# Designing a minibinder against a YbjN domain-containing protein

Our target is a YbjN domain-containing protein from an Alphaproteobacteria bacterium.

Target sequence: MVSRTEIVEKGLNPLDSVEEILSEQNWVFDRTDDDCLTVQVKGRTCNYRLFFIWQKNLSAMQFTCEYDMAVRSENMVLASSSLMDMNEESWMGHFEIARKTHIPAYRQTCLMKGYEFHECSAYFEDLIDISLAHCERFYPVFHLLSCMQPANSEHLSLALMETAGES

Starting minibinder: MLLIIDRELFGYPFQIIRLGDPDPESELPYYVYPAGDDDELKEKVGLFVLENVKPDSSVEEVVEKVKNYLRENFPEFQ

The predicted pose of the binder on its target:
């Protein structure tokens, strides 16, 4: 069997390729340990937080791009429907809303087995560009879900709260 | 059924958004975002809502309503 020059087979860390790209573009990043790198990026519409988490035992890079907002609890049903529509249109990766924080995020898992080190740099540069473009396109949807108030149900909720607390 | 309409209006990009399913018996709100890089224009125009859109309106009818709103409210759009 002819040995491949794969990044995983050589024990290389693909986060080093990510750091190289970020440094070349003068982006500020924080390499918190060997397996985790975070970046803050100013977009056209909001600030994003990017996470690169290297899962060595899986040979996989977990990428996340978080928005700087939270979906209102009363909008979560509509948000779920909107996620389905957005994800149907997404050719790569997916959007999700964290159940505890309601923060929307774009996520992509990248299997790195079979990749060479020079291929990683080009791949992650494209991943960052594609993910930010996706996030910028759907920002207005999440922004609306973070600040839009439902009609009528708020009226009923206020009435119930006032009655229950007073007799 | 999320709908996003991307249009360049008066030389500036906008996104026009409808959330949820259309209701054939009632008018639908369309939310309009300035999507460009001009921060002054983006702040001046901001997000606005078109609430009087008939459920059977075409995309181009919605776009024309957005253009009319911009003309009526912002003198730089002529």
């Amino acid at each position: 069997m002819v040995s491949r020059t794969e990044i995983v087979e050589k024990g290389l860390n693909p986060l080093d390729s990510v750091e190289e790209i970020l440094s070349e573009q003068n982006w500020v990043f924080d390499r918190t340990d060997d397996d985790c790198l975070t970046v803050q990026v100013k977009g056209r519409t909001c600030n994003y937080r990017l996470f690169f988490i290297w899962q060595k035992n899986l040979s996989a890079m977990q990428f996340t791009c978080e928005y700087d907002m939270a979906v209102r609890s009363e909008n979560m049903v509509l948000a779920s429907s909107s996620l389905m529509d957005m994800n149907e249109e997404s050719w790569m990766g997916h959007f999700e809303i964290a159940r505890k924080t309601h923060i929307p995020a774009y996520r992509q898992t990248c299997l790195m087995k079979g990749y060479e080190f020079h291929e990683c740099s080009a791949y992650f540069e494209d991943l960052i560009d594609i993910s930010l473009a996706h996030c910028e396109r759907f920002y207005p949807v999440f922004h609306l879900l973070s600040c839009m108030q439902p009609a009528n149900s708020e009226h009923l909720s206020l009435a119930l709260m006032e009655t229950a607390g007073e007799s | 059924m999320l709908l996003i309409i991307d249009r360049e209006l008066f030389g500036y990009p906008f996104q026009i958004i409808r959330l949820g399913d259309p209701d054939p018996e009632s008018e639908l709100p369309y939310y309009v975002y300035p999507a460009g890089d001009d921060d002054e224009l983006k702040e001046k125009v901001g997000l606005f809502v078109l609430e009087n859109v008939k459920p059977d309106s075409s995309v181009e009818e919605v776009v024309e309503k957005v253009k009319n709103y911009l003309r009526e409210n912002f003198p730089e759009f002529q």

Every structure and binding effect we discuss is a computed prediction, and none is an experimental measurement.

## P22D + L28P + L47E

We begin with P22D + L28P + L47E, which is predicted to be deleterious. Binder loop positions 22 and 28 have no lasting contact with the target, before or after. L47 grazes target L144, while the glutamate instead grazes target H143 and E162. The binder moves, and its Y33 loses a hydrogen bond to target H143. We cannot tell which change is responsible, and the starting design remains the parent sequence.

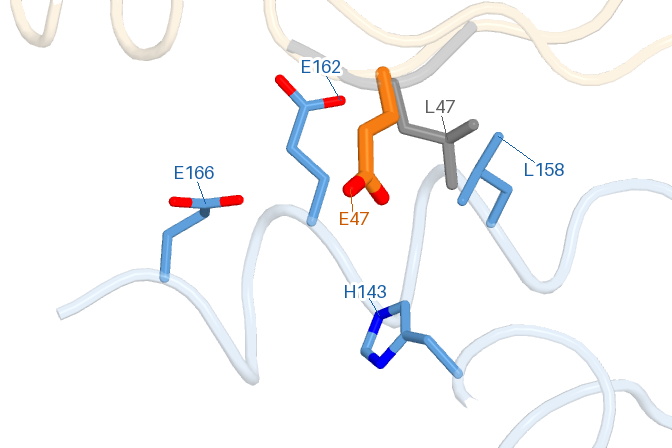
L47E near target H143 and E162, with the old binder overlaid on the new pose, the old side chain gray, the new one orange and target residues blue. Throughout, dashed lines are the polar contacts of just the one model drawn; the discussion ignores those that don't recur across predictions.

## I17A

With I17A, the modelled interaction gets much weaker. In the binder's second strand, I17 rests against target P140. With alanine there, the complex can no longer be modelled reliably, which suggests that a methyl group is too small to cover this nonpolar surface.

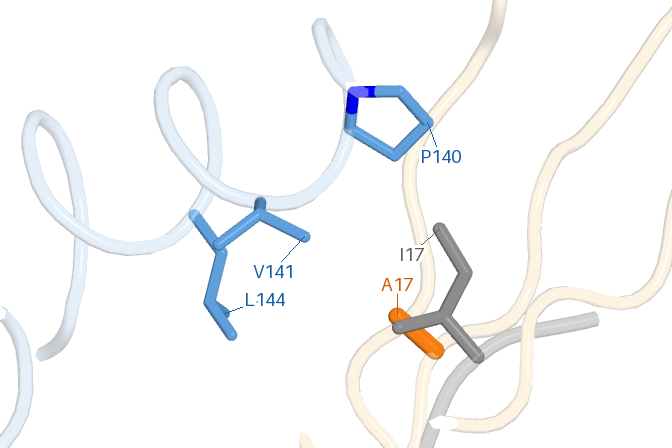
I17A beside target P140, V141 and L144.

## Q15F

Q15F is predicted to bind more tightly. On that same strand, glutamine hydrogen-bonds to the backbone of target R137, whereas phenylalanine lies against target P140. The binder resettles: among other adjustments, its L2, I4 and L19 pick up target F138, P140 and V141, respectively, and its D6 loses a salt bridge to target R137. A ring against proline, with the new nonpolar contacts, apparently outweighs the polar bonds given up. We carry Q15F forward.

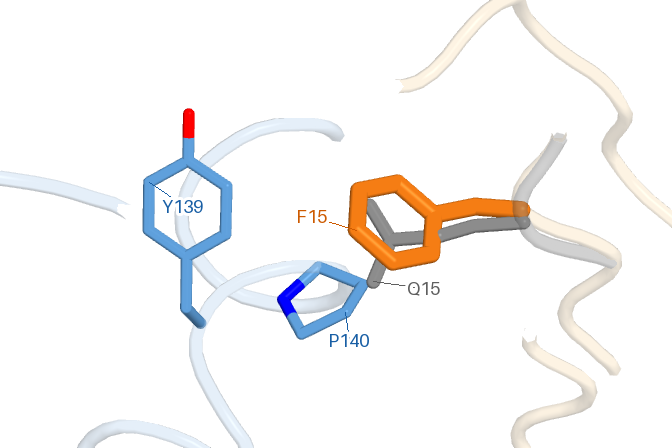
Q15F beside target Y139 and P140, with the old binder overlaid on the new pose.

## D6E + I17V + Y33F

D6E + I17V + Y33F comes out ahead in the prediction. In the first strand, D6 has no regular partner, but the longer glutamate forms a salt bridge with target R44. V17 keeps target L144 while letting go of P140 and V141. In the third strand, F33 lacks the hydroxyl that bonded to target H143 and the P140 backbone, yet its ring sits against P140, H143 and L144. The binder shifts, and its L2 leaves target M86 and F138. We cannot divide the credit, and all three changes enter the parent sequence.

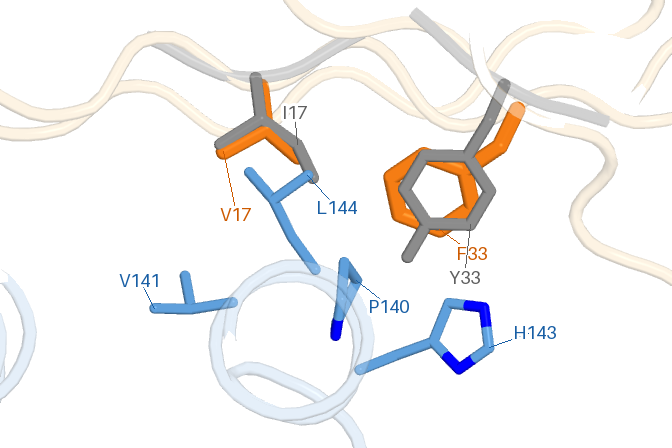
Y33F and I17V with target P140, V141, H143 and L144.

## F15L

For F15L, the prediction is weaker binding. The binder's F15 now touches both Y139 and P140 of the target, and leucine keeps only P140. As the binder moves, its L2 also loses a backbone hydrogen bond to target D85. Being hydrophobic seems insufficient here, and the reach of a flat ring probably matters.

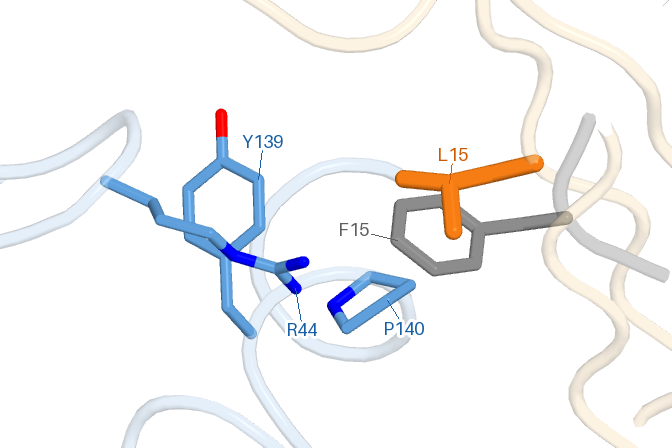
F15L near target R44, Y139 and P140.

## L2M + F33K + Y69E

L2M + F33K + Y69E is predicted to be severely damaging. No dependable binding arrangement emerges, so we have only the old contacts to go on. Binder L2 lies against target S82, D85 and V141, F33 covers target P140, H143 and L144, and Y69, in the second helix, is off the interface. A charged lysine plausibly suits F33's largely nonpolar site poorly, but the other changes may contribute.

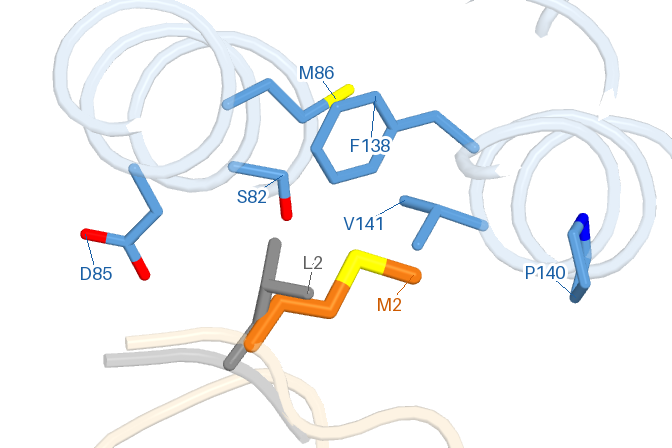
L2M overlaid on the parent's pose, near target S82, D85 and V141.

## E6D + F15M + F33Y

The prediction puts E6D + F15M + F33Y far behind. The binder repositions, and each changed residue gives something up. D6 lacks the salt bridge to target R44, M15 keeps target P140 but loses Y139, and Y33 holds only target H143. These losses may well add up, so we keep the parent sequence.

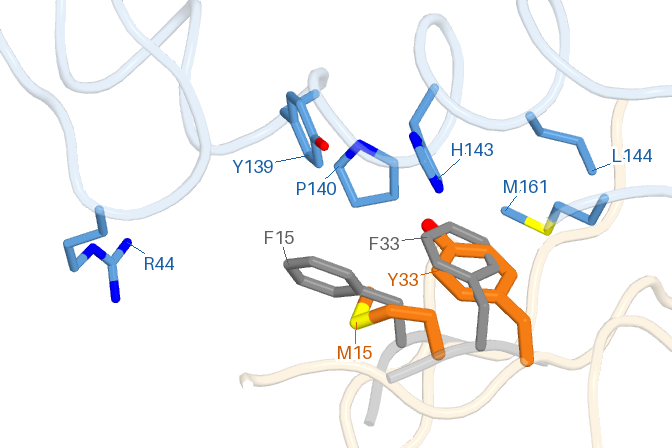
F33Y and F15M with target Y139, P140, H143 and L144.

## L2I + F15Y + L19F

L2I + F15Y + L19F is predicted to be beneficial. I2 preserves the leucine's contacts, including the backbone bond to target D85, and Y15 still spans target Y139 and P140. In a binder loop, F19 keeps target L78, V141 and L144 and extends to L145 and M148. The binder shifts, and its I4 leaves target P140. Fuller coverage of that hydrophobic patch is an appealing explanation, although this design does not isolate it. This becomes our parent sequence.

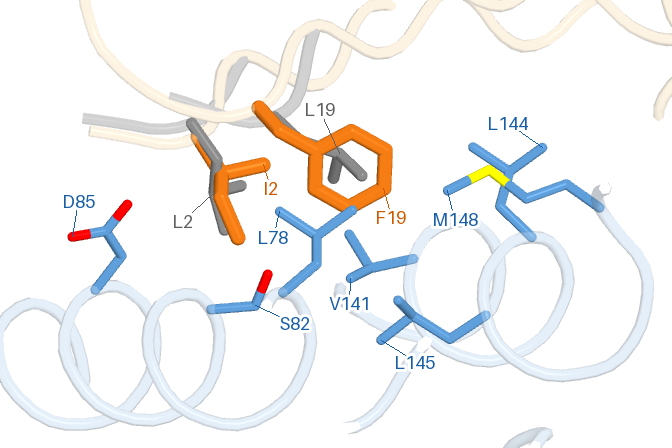
L19F and L2I with target L78, S82, D85, V141, L144, L145 and M148.

## M1S + P13E + L47E

The modelled interaction weakens with M1S + P13E + L47E. M1 leans on target D85, which serine only brushes, and binder position 13 stays off the interface. L47 now nestles against target L144 and M148, and glutamate loses both. In the adjusted complex, binder K42 gains a hydrogen bond to target H143, while I2 loses its backbone bond to D85. Shedding nonpolar contact at the edges is a likely cost.

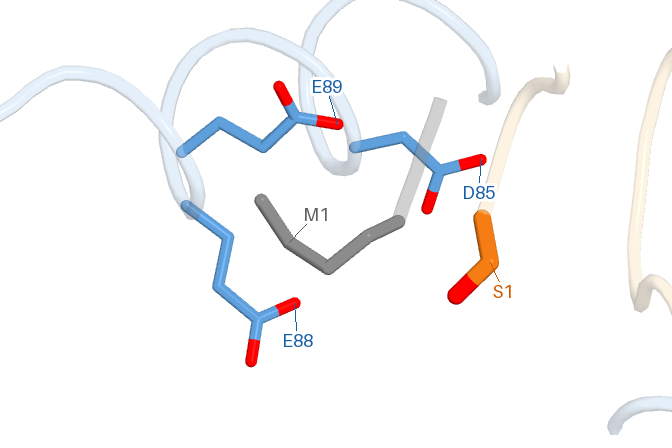
M1S near target D85, E88 and E89.

## I2V + E6R + L47E

I2V + E6R + L47E is predicted to bind much more weakly. The shorter V2 keeps target S82 and D85 but misses V141. R6 cannot form a salt bridge with target R44, since both are positive, and E47 again abandons target L144 and M148. The binder moves, bringing I4 to target P140 and K42 to target H143, which evidently does not compensate.

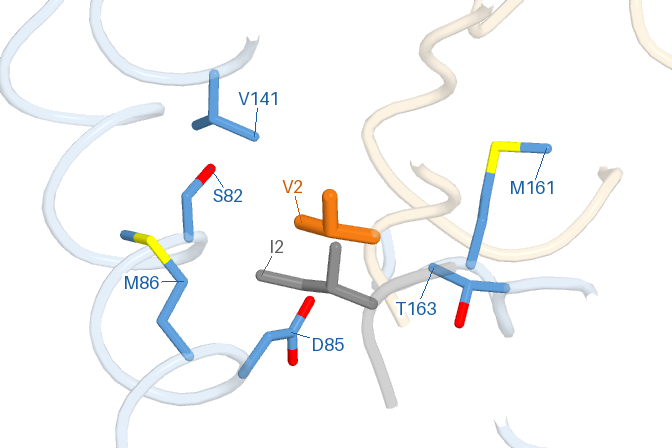
I2V near target S82, D85 and V141.

## Y15E + F19Q + L47R

Y15E + F19Q + L47R is predicted to be strongly deleterious, and the model finds no trustworthy placement for the binder. Y15 gives up its ring beside target Y139 and P140, while F19 and L47 surrender hydrophobic side chains around target L144 and M148. All the replacements are polar or charged, and burying them here would probably cost too much lost hydration.

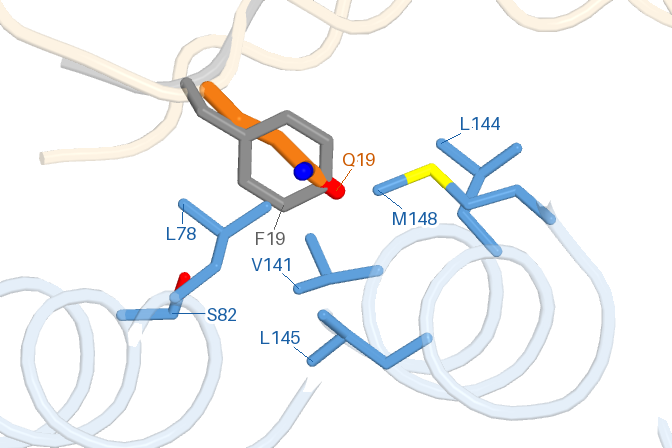
F19Q overlaid on the parent's pose, among target L78, V141, L144, L145 and M148.

## Y15I

Y15I comes out behind in the prediction. Like leucine and methionine before it, isoleucine touches target P140 but misses Y139. The salt bridge between binder E6 and target R44 also disappears. This single change strengthens our inference that position 15 favors an aromatic ring.

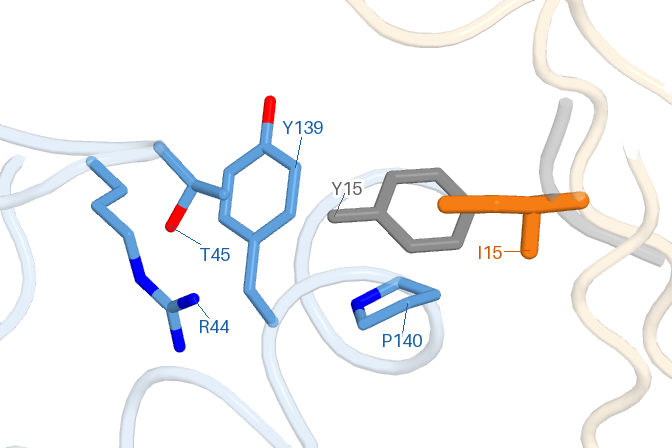
Y15I near target R44, T45, Y139 and P140.

## F19V

F19V is predicted to be highly damaging. Valine keeps target L78 and L144 but loses V141, L145 and M148. The effect spreads as the binder moves: I4 gains target P140, but M1 leaves target D85, I2 loses its backbone bond there, and F33 parts from target L144. So the bulk of F19 appears both to fill the patch and to keep the binder seated.

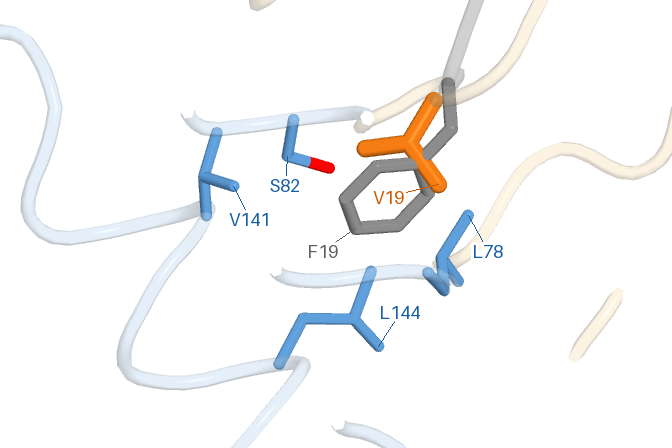
F19V near target L78, V141 and L144, with the old binder overlaid on the new pose.

## I2L + E6D + F19L

With I2L + E6D + F19L, we get a weaker modelled interaction. L2 trades target S82 for F138 and keeps the backbone bond to D85. D6 does reach target R44 this time, so glutamate is not essential for that bridge. L19 loses target V141 and L145, which fits a preference for phenylalanine without proving it is the cause.

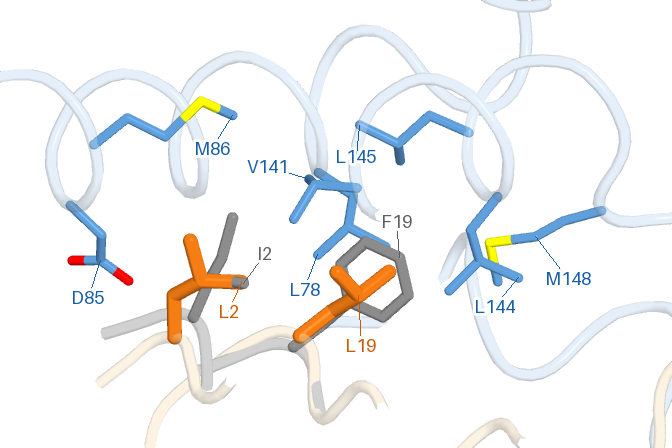
F19L and I2L near target L78, D85, V141, L144, L145 and M148, with the old binder overlaid on the new pose.

## I2Y + F19W + Y31M

I2Y + F19W + Y31M falls far behind in the prediction. Y2 and W19 both hydrogen-bond to target S82. Y2 adds target F138 and makes a backbone bond to E89 in place of D85, while W19 reaches target L156 and L160 but leaves M148. In the third strand, M31 keeps target L144 and loses the tyrosine's contact with M148. Elsewhere, binder I4 and S26 gain contacts and M1 leaves target D85. So many new interactions do not readily explain so large a setback.

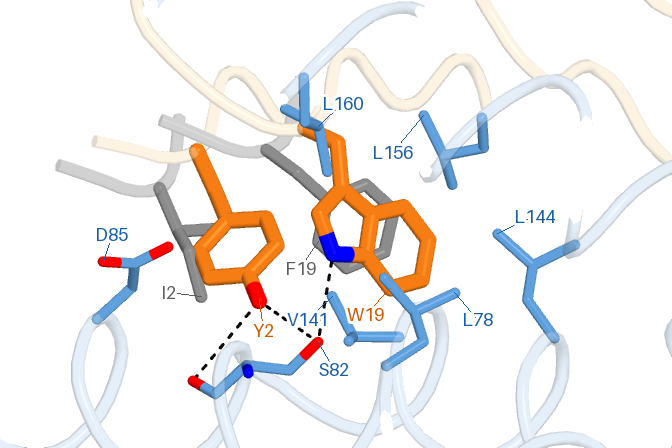
F19W and I2Y with target L78, S82, D85, V141, L144, L156 and L160.

## M1F + I4Y + F33K

The prediction for M1F + I4Y + F33K is much weaker binding, with no credible complex to inspect. Larger rings replace M1, beside target D85, and I4, against target F138 and V141. Lysine again displaces the ring covering target P140, H143 and L144. Both designs with F33K lose a reliable placement, which makes it a suspect, though it never appears alone.

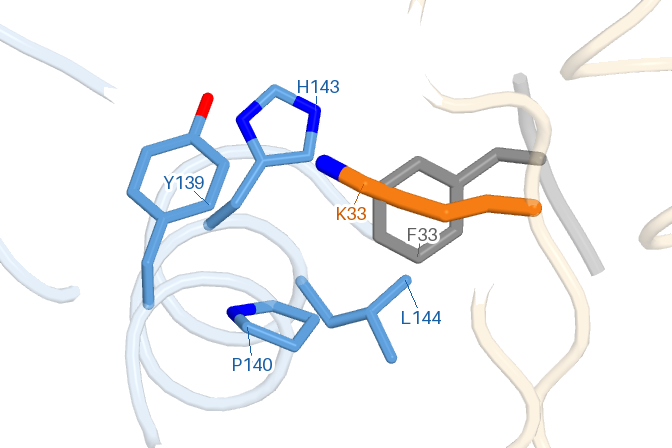
F33K overlaid on the parent's pose, near target Y139, P140, H143 and L144.

## M1A + I4R + F19L

M1A + I4R + F19L is predicted to be sharply deleterious. A1 only skims target D85. R4 forms a salt bridge with target E89, but loses V141 and sits close to the like-charged R137. L19 misses target L145 and M148. The binder shifts, gaining contacts through V17 and K42, while I2 loses its backbone bond to target D85 and L47 leaves target L144. Repulsion and thinner hydrophobic coverage may together outweigh the new bridge.

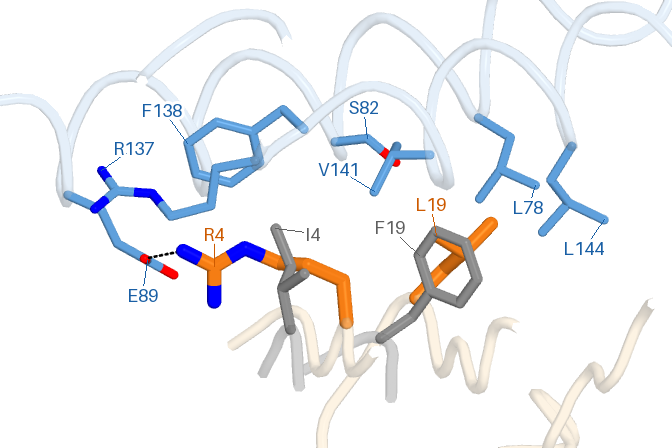
F19L and I4R with target L78, E89, R137, F138, V141 and L144.

## The resulting design

Our best design overall is the one produced by L2I + F15Y + L19F. Relative to the start, it carries L2I + D6E + Q15Y + I17V + L19F + Y33F. It is predicted to bind far more tightly, and its interface is modelled with confidence.

Final sequence: MILIIERELFGYPFYIVRFGDPDPESELPYYVFPAGDDDELKEKVGLFVLENVKPDSSVEEVVEKVKNYLRENFPEFQ

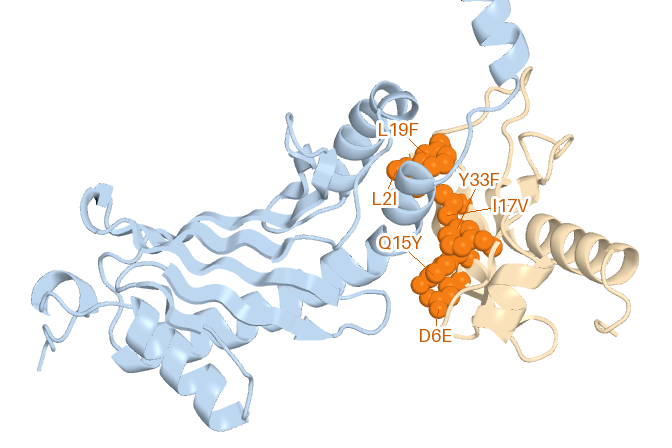
The final complex, with the target pale blue, the binder pale orange and side chains that differ from the start as orange spheres.

## What this target wants

The predictions favor hydrophobic coverage of the target's helical surface. The clearest preferences are phenylalanine at binder position 19, against target L78, V141, L144, L145 and M148, and phenylalanine or tyrosine at 15, across target Y139 and P140. Position 17 seems to need more than alanine, and valine serves in the best design.

With less certainty, since these positions change only in combination, the predictions favor binder F33 over target P140, H143 and L144, Y31 and L47 beside target L144 and M148, and I4 against target F138 and V141. At the edges, they favor binder M1 and I2 at target D85, with the backbone hydrogen bond from I2 intact, and an acidic residue at 6 facing target R44.

What should we avoid? The predictions go against shrinking position 19, removing the ring at 15, and designs that put charges at the nonpolar positions. Nor do extra bulk and extra hydrogen bonds guarantee a stronger modelled interaction.